Target, the chemotaxis protein CheW from Xanthomonas perforans: LDVMPGDADVAAQYLTFQLDGETFATSILGIREIIQYRAPTPVPSMPDCVRGVINLRGAVVPVVDLQSRLGRADSTIGKRSCIVIVASEQAQGTQVIGVLVDAVNAVIEQAEQDIEAA

Starting binder, a nanobody: QVQLVESGGGLVQAGGTLKLSCAASGSIFSNNYMAWYRQAPGKQRELVASIWSSGFPVYADSVKGRFTISKDNAENTLYLRMNSLKPEDTAVYYCKAYVYDGGTRTNYWGQGTQVTVSS

A model of the two together, with the target as the first chain:
């Protein structure tokens, strides 16, 4: 009913994840879900870094191999492989994509800065 | 309409354990993300732990190894077991559910439960 305090009321936090043994971080604000890896269905004429599509509750979601997107080797699927579902605002509305990563680790805060100071 | 009710908070000495519960009432059409947040006086609300559609838990670095998030899908209840509590864990703890129903995304928040850890 009342609009809850939005993401602006949340401390700046980042999801940490791994690609080939290296740790990366992305803001949690754009993350919609994290799901266990399941093999995407290949789709012709997609960019090389796109592994295919998955069905997420009725929506067709492209899955990007982030390691390949960064110009690195294709990801090797392991027990900890995950798809991080992220939203991107586009001119025509919100676009949802899946990002394949080797593992998801933790959420961290960026350097302390109290933004509630009056 | 989804309602979230937290319980299990209270006063505990440092090193102690608490288990928080969050009961969801009402209809949840797509409940693939639930989380615990906390807010200490003068601070912004921060994520403590989340449990994602795969059952995959993700923790704030400051609580990893000490806190455990879990949920009971049959009872629509989210839990947070907090071990080795520290004074800096003192905060109001909020339950959050992210519900997606095919085109609309809604965040539901509980009203919070106070956890106070004395030294």
């Amino acid at each position: 009913l009342d609009v809850m305090p939005g993401d602006a009321d949340v401390a700046a936090q980042y999801l940490t994840f791994q690609l080939d043994g290296e740790t990366f971080a992305t803001s949690i604000l754009g993350i919609r879900e994290i799901i266990q890896y399941r093999a995407p269905t290949p789709v012709p004429s997609m960019p090389d870094c796109v592994r295919g599509v998955i069905n997420l509750r009725g929506a067709v979601v492209p899955v990007v191999d982030l390691q390949s997107r960064l110009g690195r080797a294709d990801s090797t699927i392991g027990k900890r492989s995950c798809i991080v579902i992220v939203a991107s605002e586009q001119a025509q509305g919100t676009q949802v994509i899946g990002v394949l990563v080797d593992a998801v680790n933790a959420v961290i805060e960026q350097a302390e800065q109290d933004i509630e100071a009056a | 309409q989804v309602q979230l009710v937290e319980s299990g908070g209270g006063l505990v000495q440092a090193g102690g354990t608490l288990k928080l519960s969050c009961a969801a009432s009402g209809s949840i059409f797509s409940n693939n993300y639930m989380a615990w947040y906390r807010q200490a006086p003068g601070k912004q609300r921060e994520l403590v732990a989340s449990i994602w559609s795969s059952g995959f838990p993700v923790y704030a670095d400051s609580v990893k190894g000490r806190f455990t998030i879990s949920k009971d899908n049959a009872e629509n209840t989210l839990y947070l077991r907090m071990n080795s509590l520290k004074p800096e864990d003192t905060a109001v703890y909020y339950c959050k559910a992210y519900v997606y129903d095919g085109g609309t995304r809604t965040n539901y928040w509980g009203q919070g439960t106070q956890v106070t850890v004395s030294s």

The site centered on two strands of the target, Arg32 to Ile35 and Val104 to Ile108, which faced the binder's CDR2 and nearby framework. The binder's CDR3 reached target Arg32, while other framework residues met the target's loop around Val10 and Ala11. Residues are numbered sequentially along each chain, without an antibody numbering scheme.

Every structure and every gain, loss or tie described here was computed rather than measured. Each design was made from the best design so far and compared with it.

## Design 1: Ser54Leu

Binder Ser54, in CDR2, hydrogen-bonded to the backbone of target Ile34 and packed against Ile35. Leucine there was predicted to destabilize the complex severely, and no reliable pose emerged. Losing the hydroxyl while adding bulk probably disrupted the close approach to this strand.

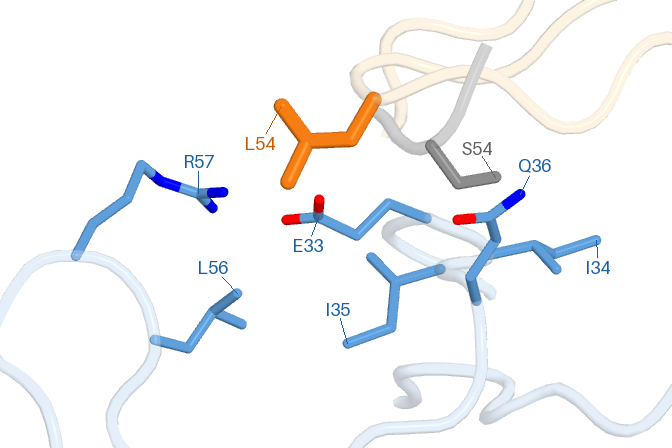
Ser54Leu, with the old side chain in gray, the new one in orange and target residues, including Glu33, Ile34 and Ile35, in blue. Here and below, any dashes link polar atoms that lie close in one sampled model; the text goes by what most predictions agree on, which may be fewer bonds.

## Design 2: Trp52Met

The binder's Trp52, also in CDR2, lay across target Ile31, Arg32, Glu33 and Ile34. With methionine, predicted affinity was far lower and the binder could not be placed confidently. A flexible chain may be a poor substitute for a flat ring spanning four residues.

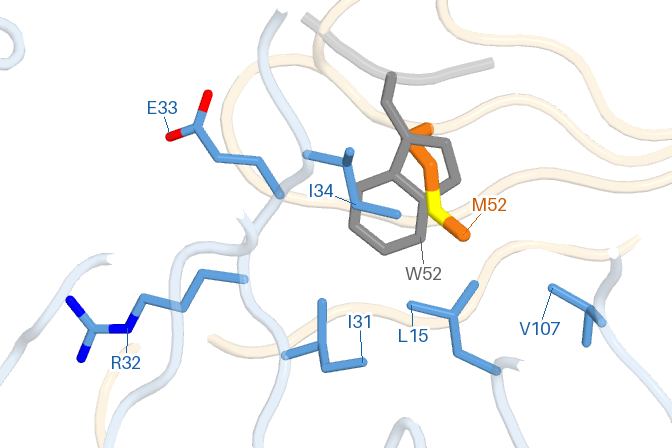
Trp52Met beside target Ile31 to Ile34.

## Design 3: Tyr59Lys

Binder Tyr59, in CDR2, formed a backbone-to-backbone hydrogen bond with target Val107. The lysine design came out far behind in the prediction, without a dependable pose. Lysine has the same backbone groups, so that contact does not explain the loss.

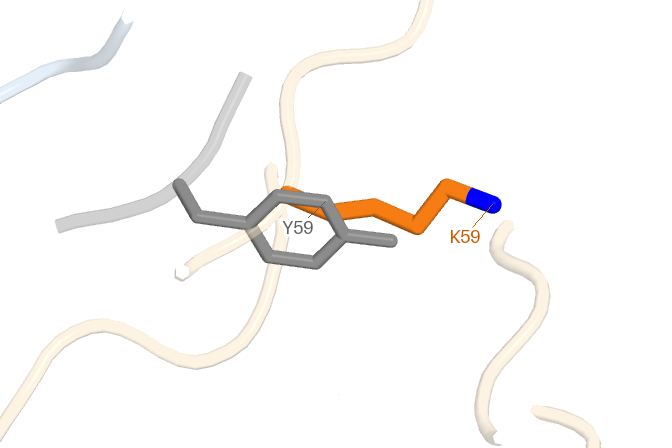
Tyr59Lys, with no target residue close enough to be drawn.

## Design 4: Ser54Met

Methionine replaced the binder serine that touched target Ile35 and bonded to the Ile34 backbone. This was predicted to impair binding greatly, leaving the pose uncertain. Like leucine, methionine is larger and lacks a hydroxyl, suggesting a need for something small and polar.

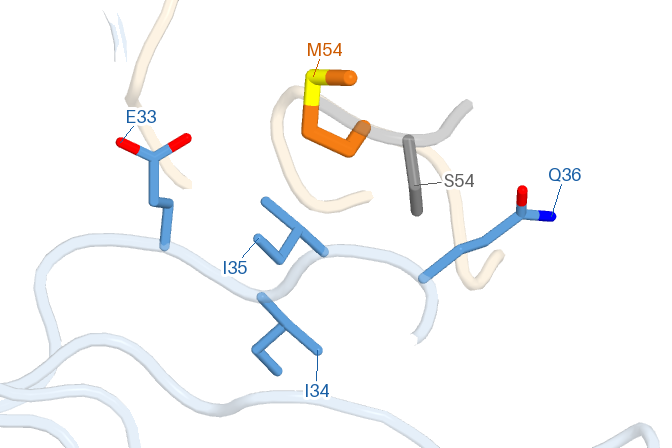
Ser54Met near target Glu33 to Gln36.

## Design 5: Val58Ser and Tyr59Arg

In the binder's CDR2, Val58 packed against target Leu15 and Ala106, while Tyr59 paired with the Val107 backbone. Mutating both gave much lower predicted affinity and no trustworthy pose. Serine may have weakened the hydrophobic packing, and arginine echoed the earlier lysine, but their effects could not be separated.

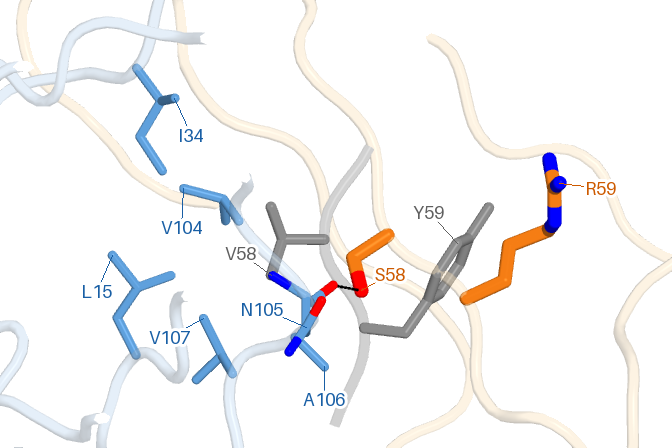
Val58Ser and Tyr59Arg, with target Leu15, Ile34 and Val104 to Val107.

## Design 6: Trp52Met and Tyr59Ile

These mutations changed the binder's ring over target Ile31 to Ile34 and its backbone partner for target Val107. Together they were predicted to destabilize the complex strongly, and the binder's placement was unclear. Trp52Met alone had caused a large loss, so little could be learned about isoleucine.

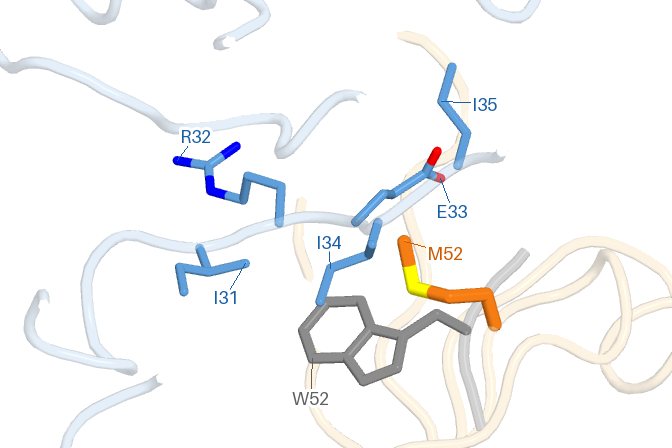
Trp52Met, laid onto the earlier design's pose, with target Ile31 to Ile35.

## Design 7: Arg105Gln

Binder Arg105, in CDR3, packed against target Arg32, bringing two positive charges together. Glutamine came out behind in the prediction and yielded no reliable pose. Removing the like charge did not help, perhaps because arginine's packing outweighed any repulsion.

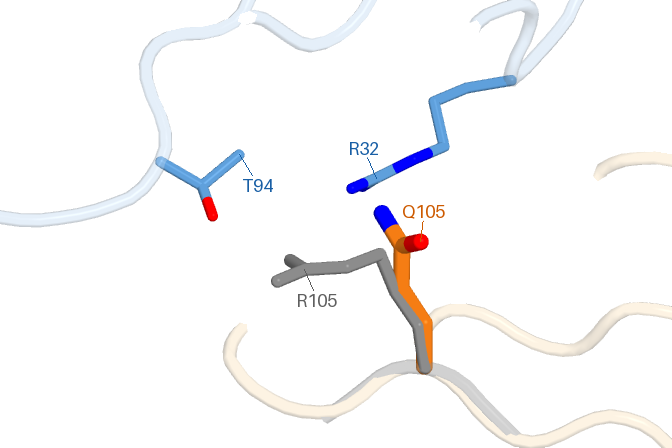
Arg105Gln, laid onto the earlier design's pose, with target Arg32 and Thr94.

## Design 8: Trp52Leu

Leucine took the place of the binder tryptophan covering target Ile31 to Ile34. Predicted affinity fell sharply, and no convincing pose was found. Hydrophobicity alone was apparently insufficient, since neither leucine nor methionine offers an aromatic face.

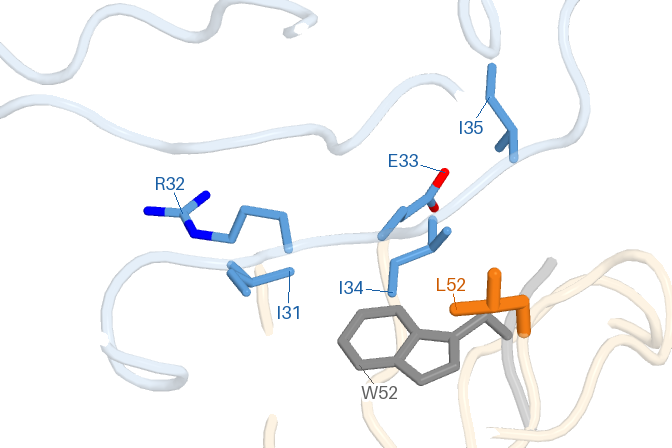
Trp52Leu, laid onto the earlier design's pose, beside target Ile31 to Ile35.

## Design 9: Val58Ile

This mutation added one carbon to binder Val58, which touched target Leu15 and Ala106. Predicted affinity was about the same, and valine was kept.

Ile58 packed against target Val104 and Ala106, and the pose shifted. Binder Tyr33 gained contacts with target Gln13 and Ile28, and binder Tyr37 hydrogen-bonded to target Glu109, but framework contacts with target Val10 and Ala11 were lost. These changes may have canceled out.

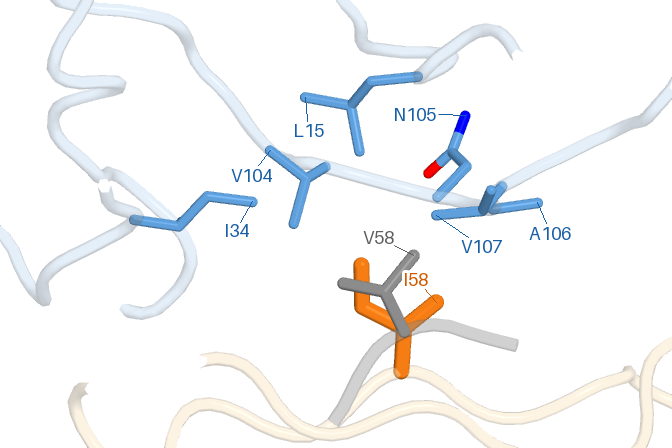
Val58Ile among target Leu15, Ile34 and Val104 to Val107.

## Design 10: Tyr98Ala

Binder Tyr98, in CDR3, both hydrogen-bonded to target Arg32 and packed against it. Trimming it to alanine was predicted to improve binding, and this became the best design so far. Ala98 made no consistent target contact, so the contacts do not explain the gain. Removing the ring may have given neighboring residues room to settle.

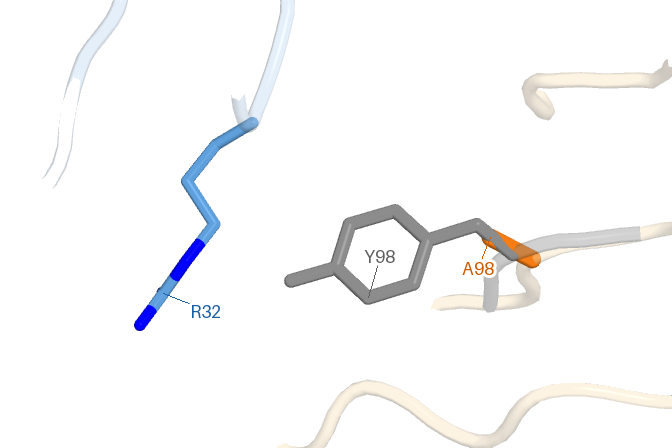
Tyr98Ala and target Arg32.

## Design 11: Phe56Ile

In the Ala98 design, binder Phe56 of CDR2 rested on target Ile34 and Val104. Isoleucine came out ahead in the prediction and was carried forward. It kept Ile34 and exchanged Val104 for target Ile35 and Gln36. With the neighbors it then had, the branched side chain may have fitted better along that strand.

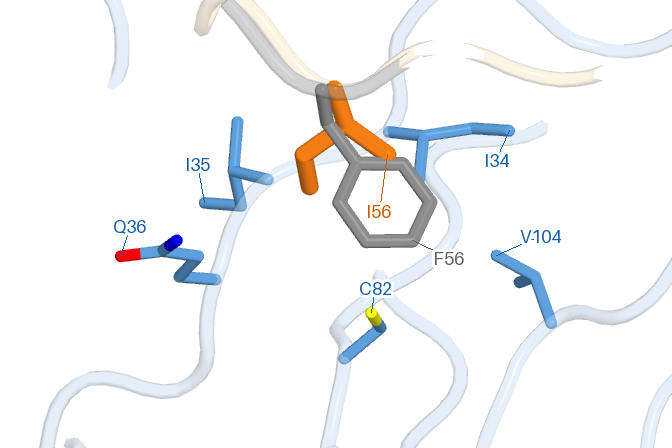
Phe56Ile with target Ile34 to Gln36, Cys82 and Val104.

## Design 12: Trp52Tyr

Binder Trp52 now touched target Ile28 as well as Ile31 to Ile34. Tyrosine was predicted to impair binding severely, and the pose became uncertain. Alongside binder Ile56 and Pro57, the smaller ring may have left too much of this surface uncovered.

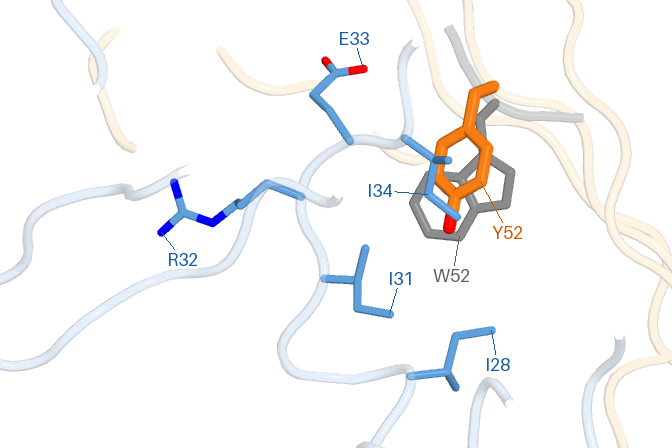
Trp52Tyr, laid onto the earlier design's pose, with target Ile28 and Ile31 to Ile34.

## Design 13: Pro57Ile

The binder's Pro57, in CDR2, had no consistent contact with the target. Isoleucine was predicted to stabilize the complex, giving a new best design so far with Ala98, Ile56 and Ile57.

Ile57 made no lasting target contact either. Elsewhere, binder Tyr100 exchanged packing on target Arg32 for a hydrogen bond to its backbone and packing on target Arg57. The benefit was probably indirect, perhaps from lifting proline's constraint on the backbone.

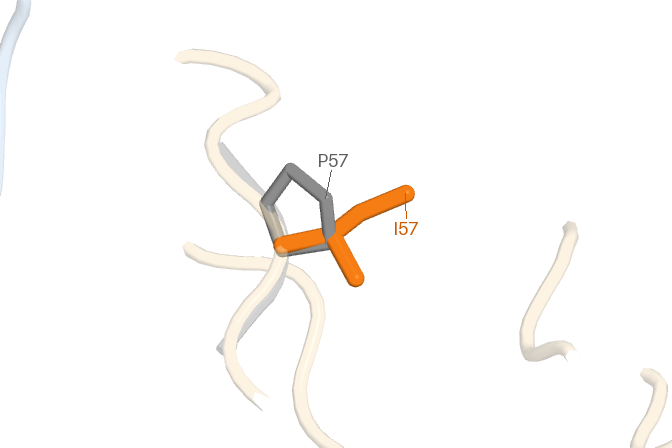
Pro57Ile, with no target residue near enough to be drawn.

## Design 14: Ile56Phe

This mutation restored the original residue where binder Ile56 touched target Ile34, Ile35 and Gln36. Predicted affinity was lower, so isoleucine stayed.

Phe56 contacted target Ile34, Gln36, Cys82 and Val104, and the backbones of binder Ser53 and Ser54 hydrogen-bonded to target Glu33. These added contacts do not account for the loss. Possibly the ring fitted less well while Trp52 was present.

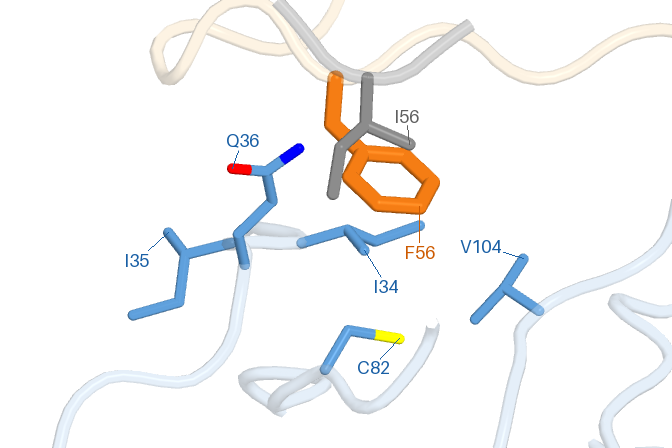
Ile56Phe with target Ile34 to Gln36, Cys82 and Val104.

## Design 15: Tyr59Trp

Binder Tyr59 still met target Val107 through its backbone. Enlarging it to tryptophan came out behind in the prediction. That bond survived, and binder Arg105 gained one to the backbone of target Ile31, but binder Lys64 lost its bond to the backbone of target Asn105. The larger ring may have displaced the lysine.

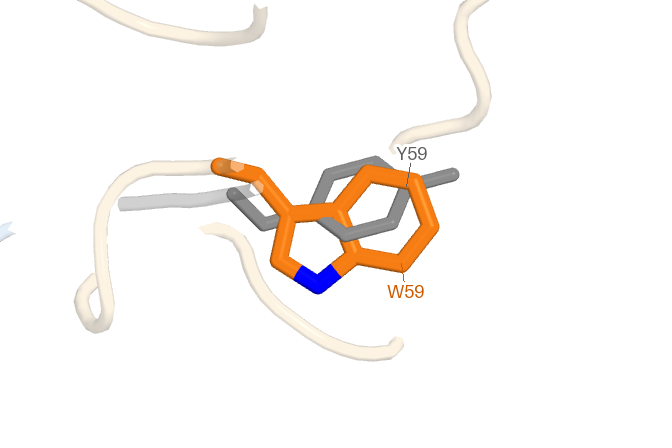
Tyr59Trp, with no target residue within drawing distance.

## Design 16: Tyr59Leu

Leucine was next to replace binder Tyr59, the backbone partner of target Val107. The prediction was essentially a tie, and tyrosine remained. The backbone bond persisted, binder Lys96 formed a salt bridge with target Asp7, and binder Tyr100 packed on target Arg32. An uncharged side chain of moderate size seemed sufficient here.

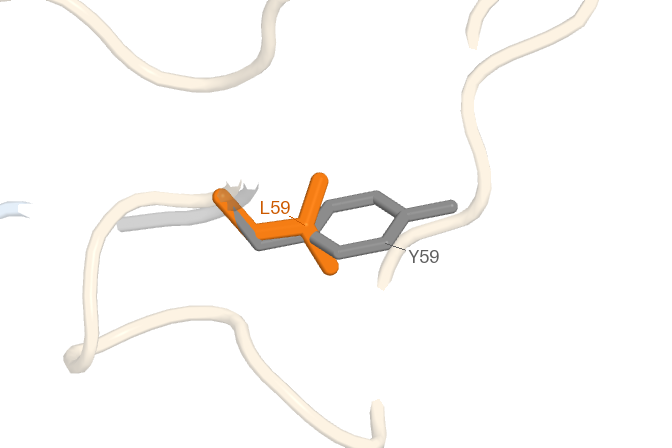
Tyr59Leu, with no target residue close enough to appear.

## Design 17: Trp52Ala

Alanine removed the binder ring that lay on target Ile28, Ile31, Glu33 and Ile34. The mutation was predicted to destabilize the complex greatly, with no credible pose. A methyl group presumably could replace almost none of that packing.

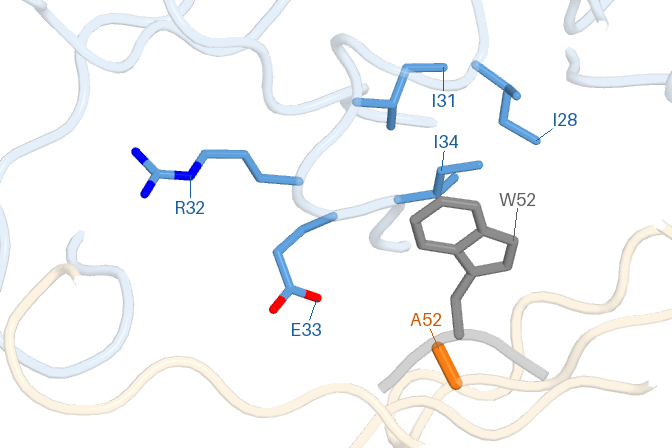
Trp52Ala, laid onto the earlier design's pose, with target Ile28 and Ile31 to Ile34.

## Design 18: Tyr59Trp and Tyr100Asp

Binder Tyr59 paired with the backbone of target Val107, while binder Tyr100, in CDR3, bonded to the backbone of target Arg32 and packed on target Arg57. The two mutations together were predicted to impair binding.

Asp100 formed a salt bridge with target Arg57, and the backbone of binder Ser53 bonded to target Glu33. Trp59 kept its backbone bond, but binder Lys64 again lost target Asn105. Since Tyr59Trp alone had also fallen behind, aspartate's own effect was unclear.

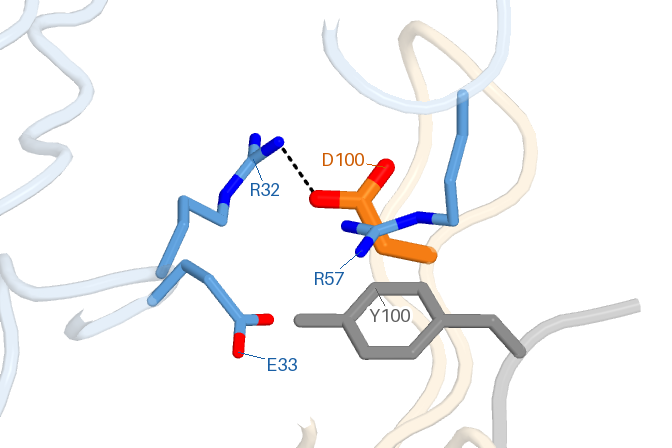
Tyr100Asp with target Arg32, Glu33 and Arg57.

## Design 19: Trp52Tyr and Ile56Phe

Binder Trp52 touched target Ile28, Ile31, Glu33 and Ile34, and binder Ile56 touched target Ile34 to Gln36. With both mutated, predicted affinity was higher, and the pair was kept.

Tyr52 covered target Ile31 to Ile34, while Phe56 reached Ile34, Cys82 and Val104. Binder Ser54 gained two hydrogen bonds to target Glu33, and binder Leu47 packed on target Ile28. Binder Ser54, Val58 and Tyr100 lost contacts with target Ile35, Ala106 and the Arg32 backbone, respectively.

Each mutation had lost ground separately, so the smaller ring at 52 may have complemented the larger residue at 56. However, Trp52Tyr had been tried alone only before Pro57Ile, which may also have mattered.

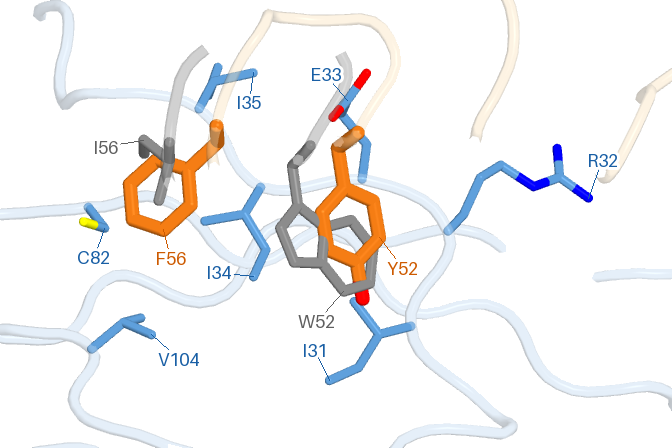
Trp52Tyr and Ile56Phe with target Ile31 to Ile35, Cys82 and Val104.

## The whole interface

The best design overall was Design 19: QVQLVESGGGLVQAGGTLKLSCAASGSIFSNNYMAWYRQAPGKQRELVASIYSSGFIVYADSVKGRFTISKDNAENTLYLRMNSLKPEDTAVYYCKAAVYDGGTRTNYWGQGTQVTVSS

It differed from the start by Trp52Tyr, Pro57Ile and Tyr98Ala, with position 56 back at phenylalanine. Its predicted affinity was far higher than the starting binder's, and its interface was modelled with confidence.

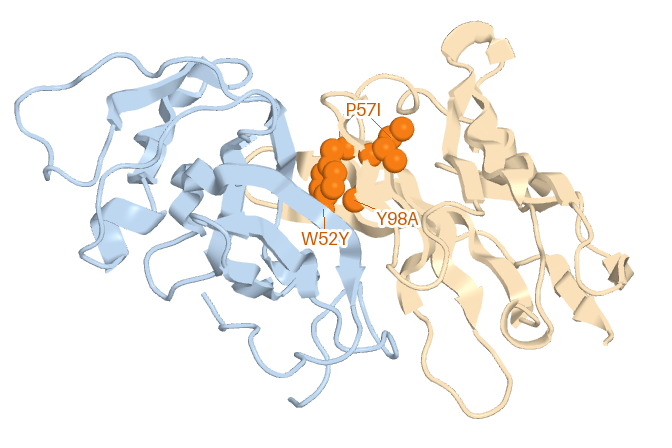
The final complex, with the target pale blue, the binder pale orange and side chains that differ from the start as orange spheres.

The predictions favored an aromatic residue at binder position 52 over target Ile31 to Ile34, matched to a hydrophobic residue at 56. Tryptophan did better with isoleucine, while the best design paired tyrosine with phenylalanine. They also favored a small hydrogen-bonding serine at binder 54 beside target Glu33 and Ile34, valine or isoleucine at 58, and tyrosine or leucine at 59. Isoleucine at binder 57 and alanine at 98 helped without steady target contacts.

Backbone hydrogen bonds held the rest of the modelled interface, joining binder Tyr59 and Asp61 to target Val107, binder Arg45 to target Asp9 and Ala11, and binder Leu47 to target Gln13. Binder Lys64 also bonded to the backbone of target Asn105.

The changes to avoid, as far as the predictions went, were nonaromatic residues at binder 52, bulky hydrophobic residues at 54, lysine or tryptophan at 59, and glutamine in place of Arg105.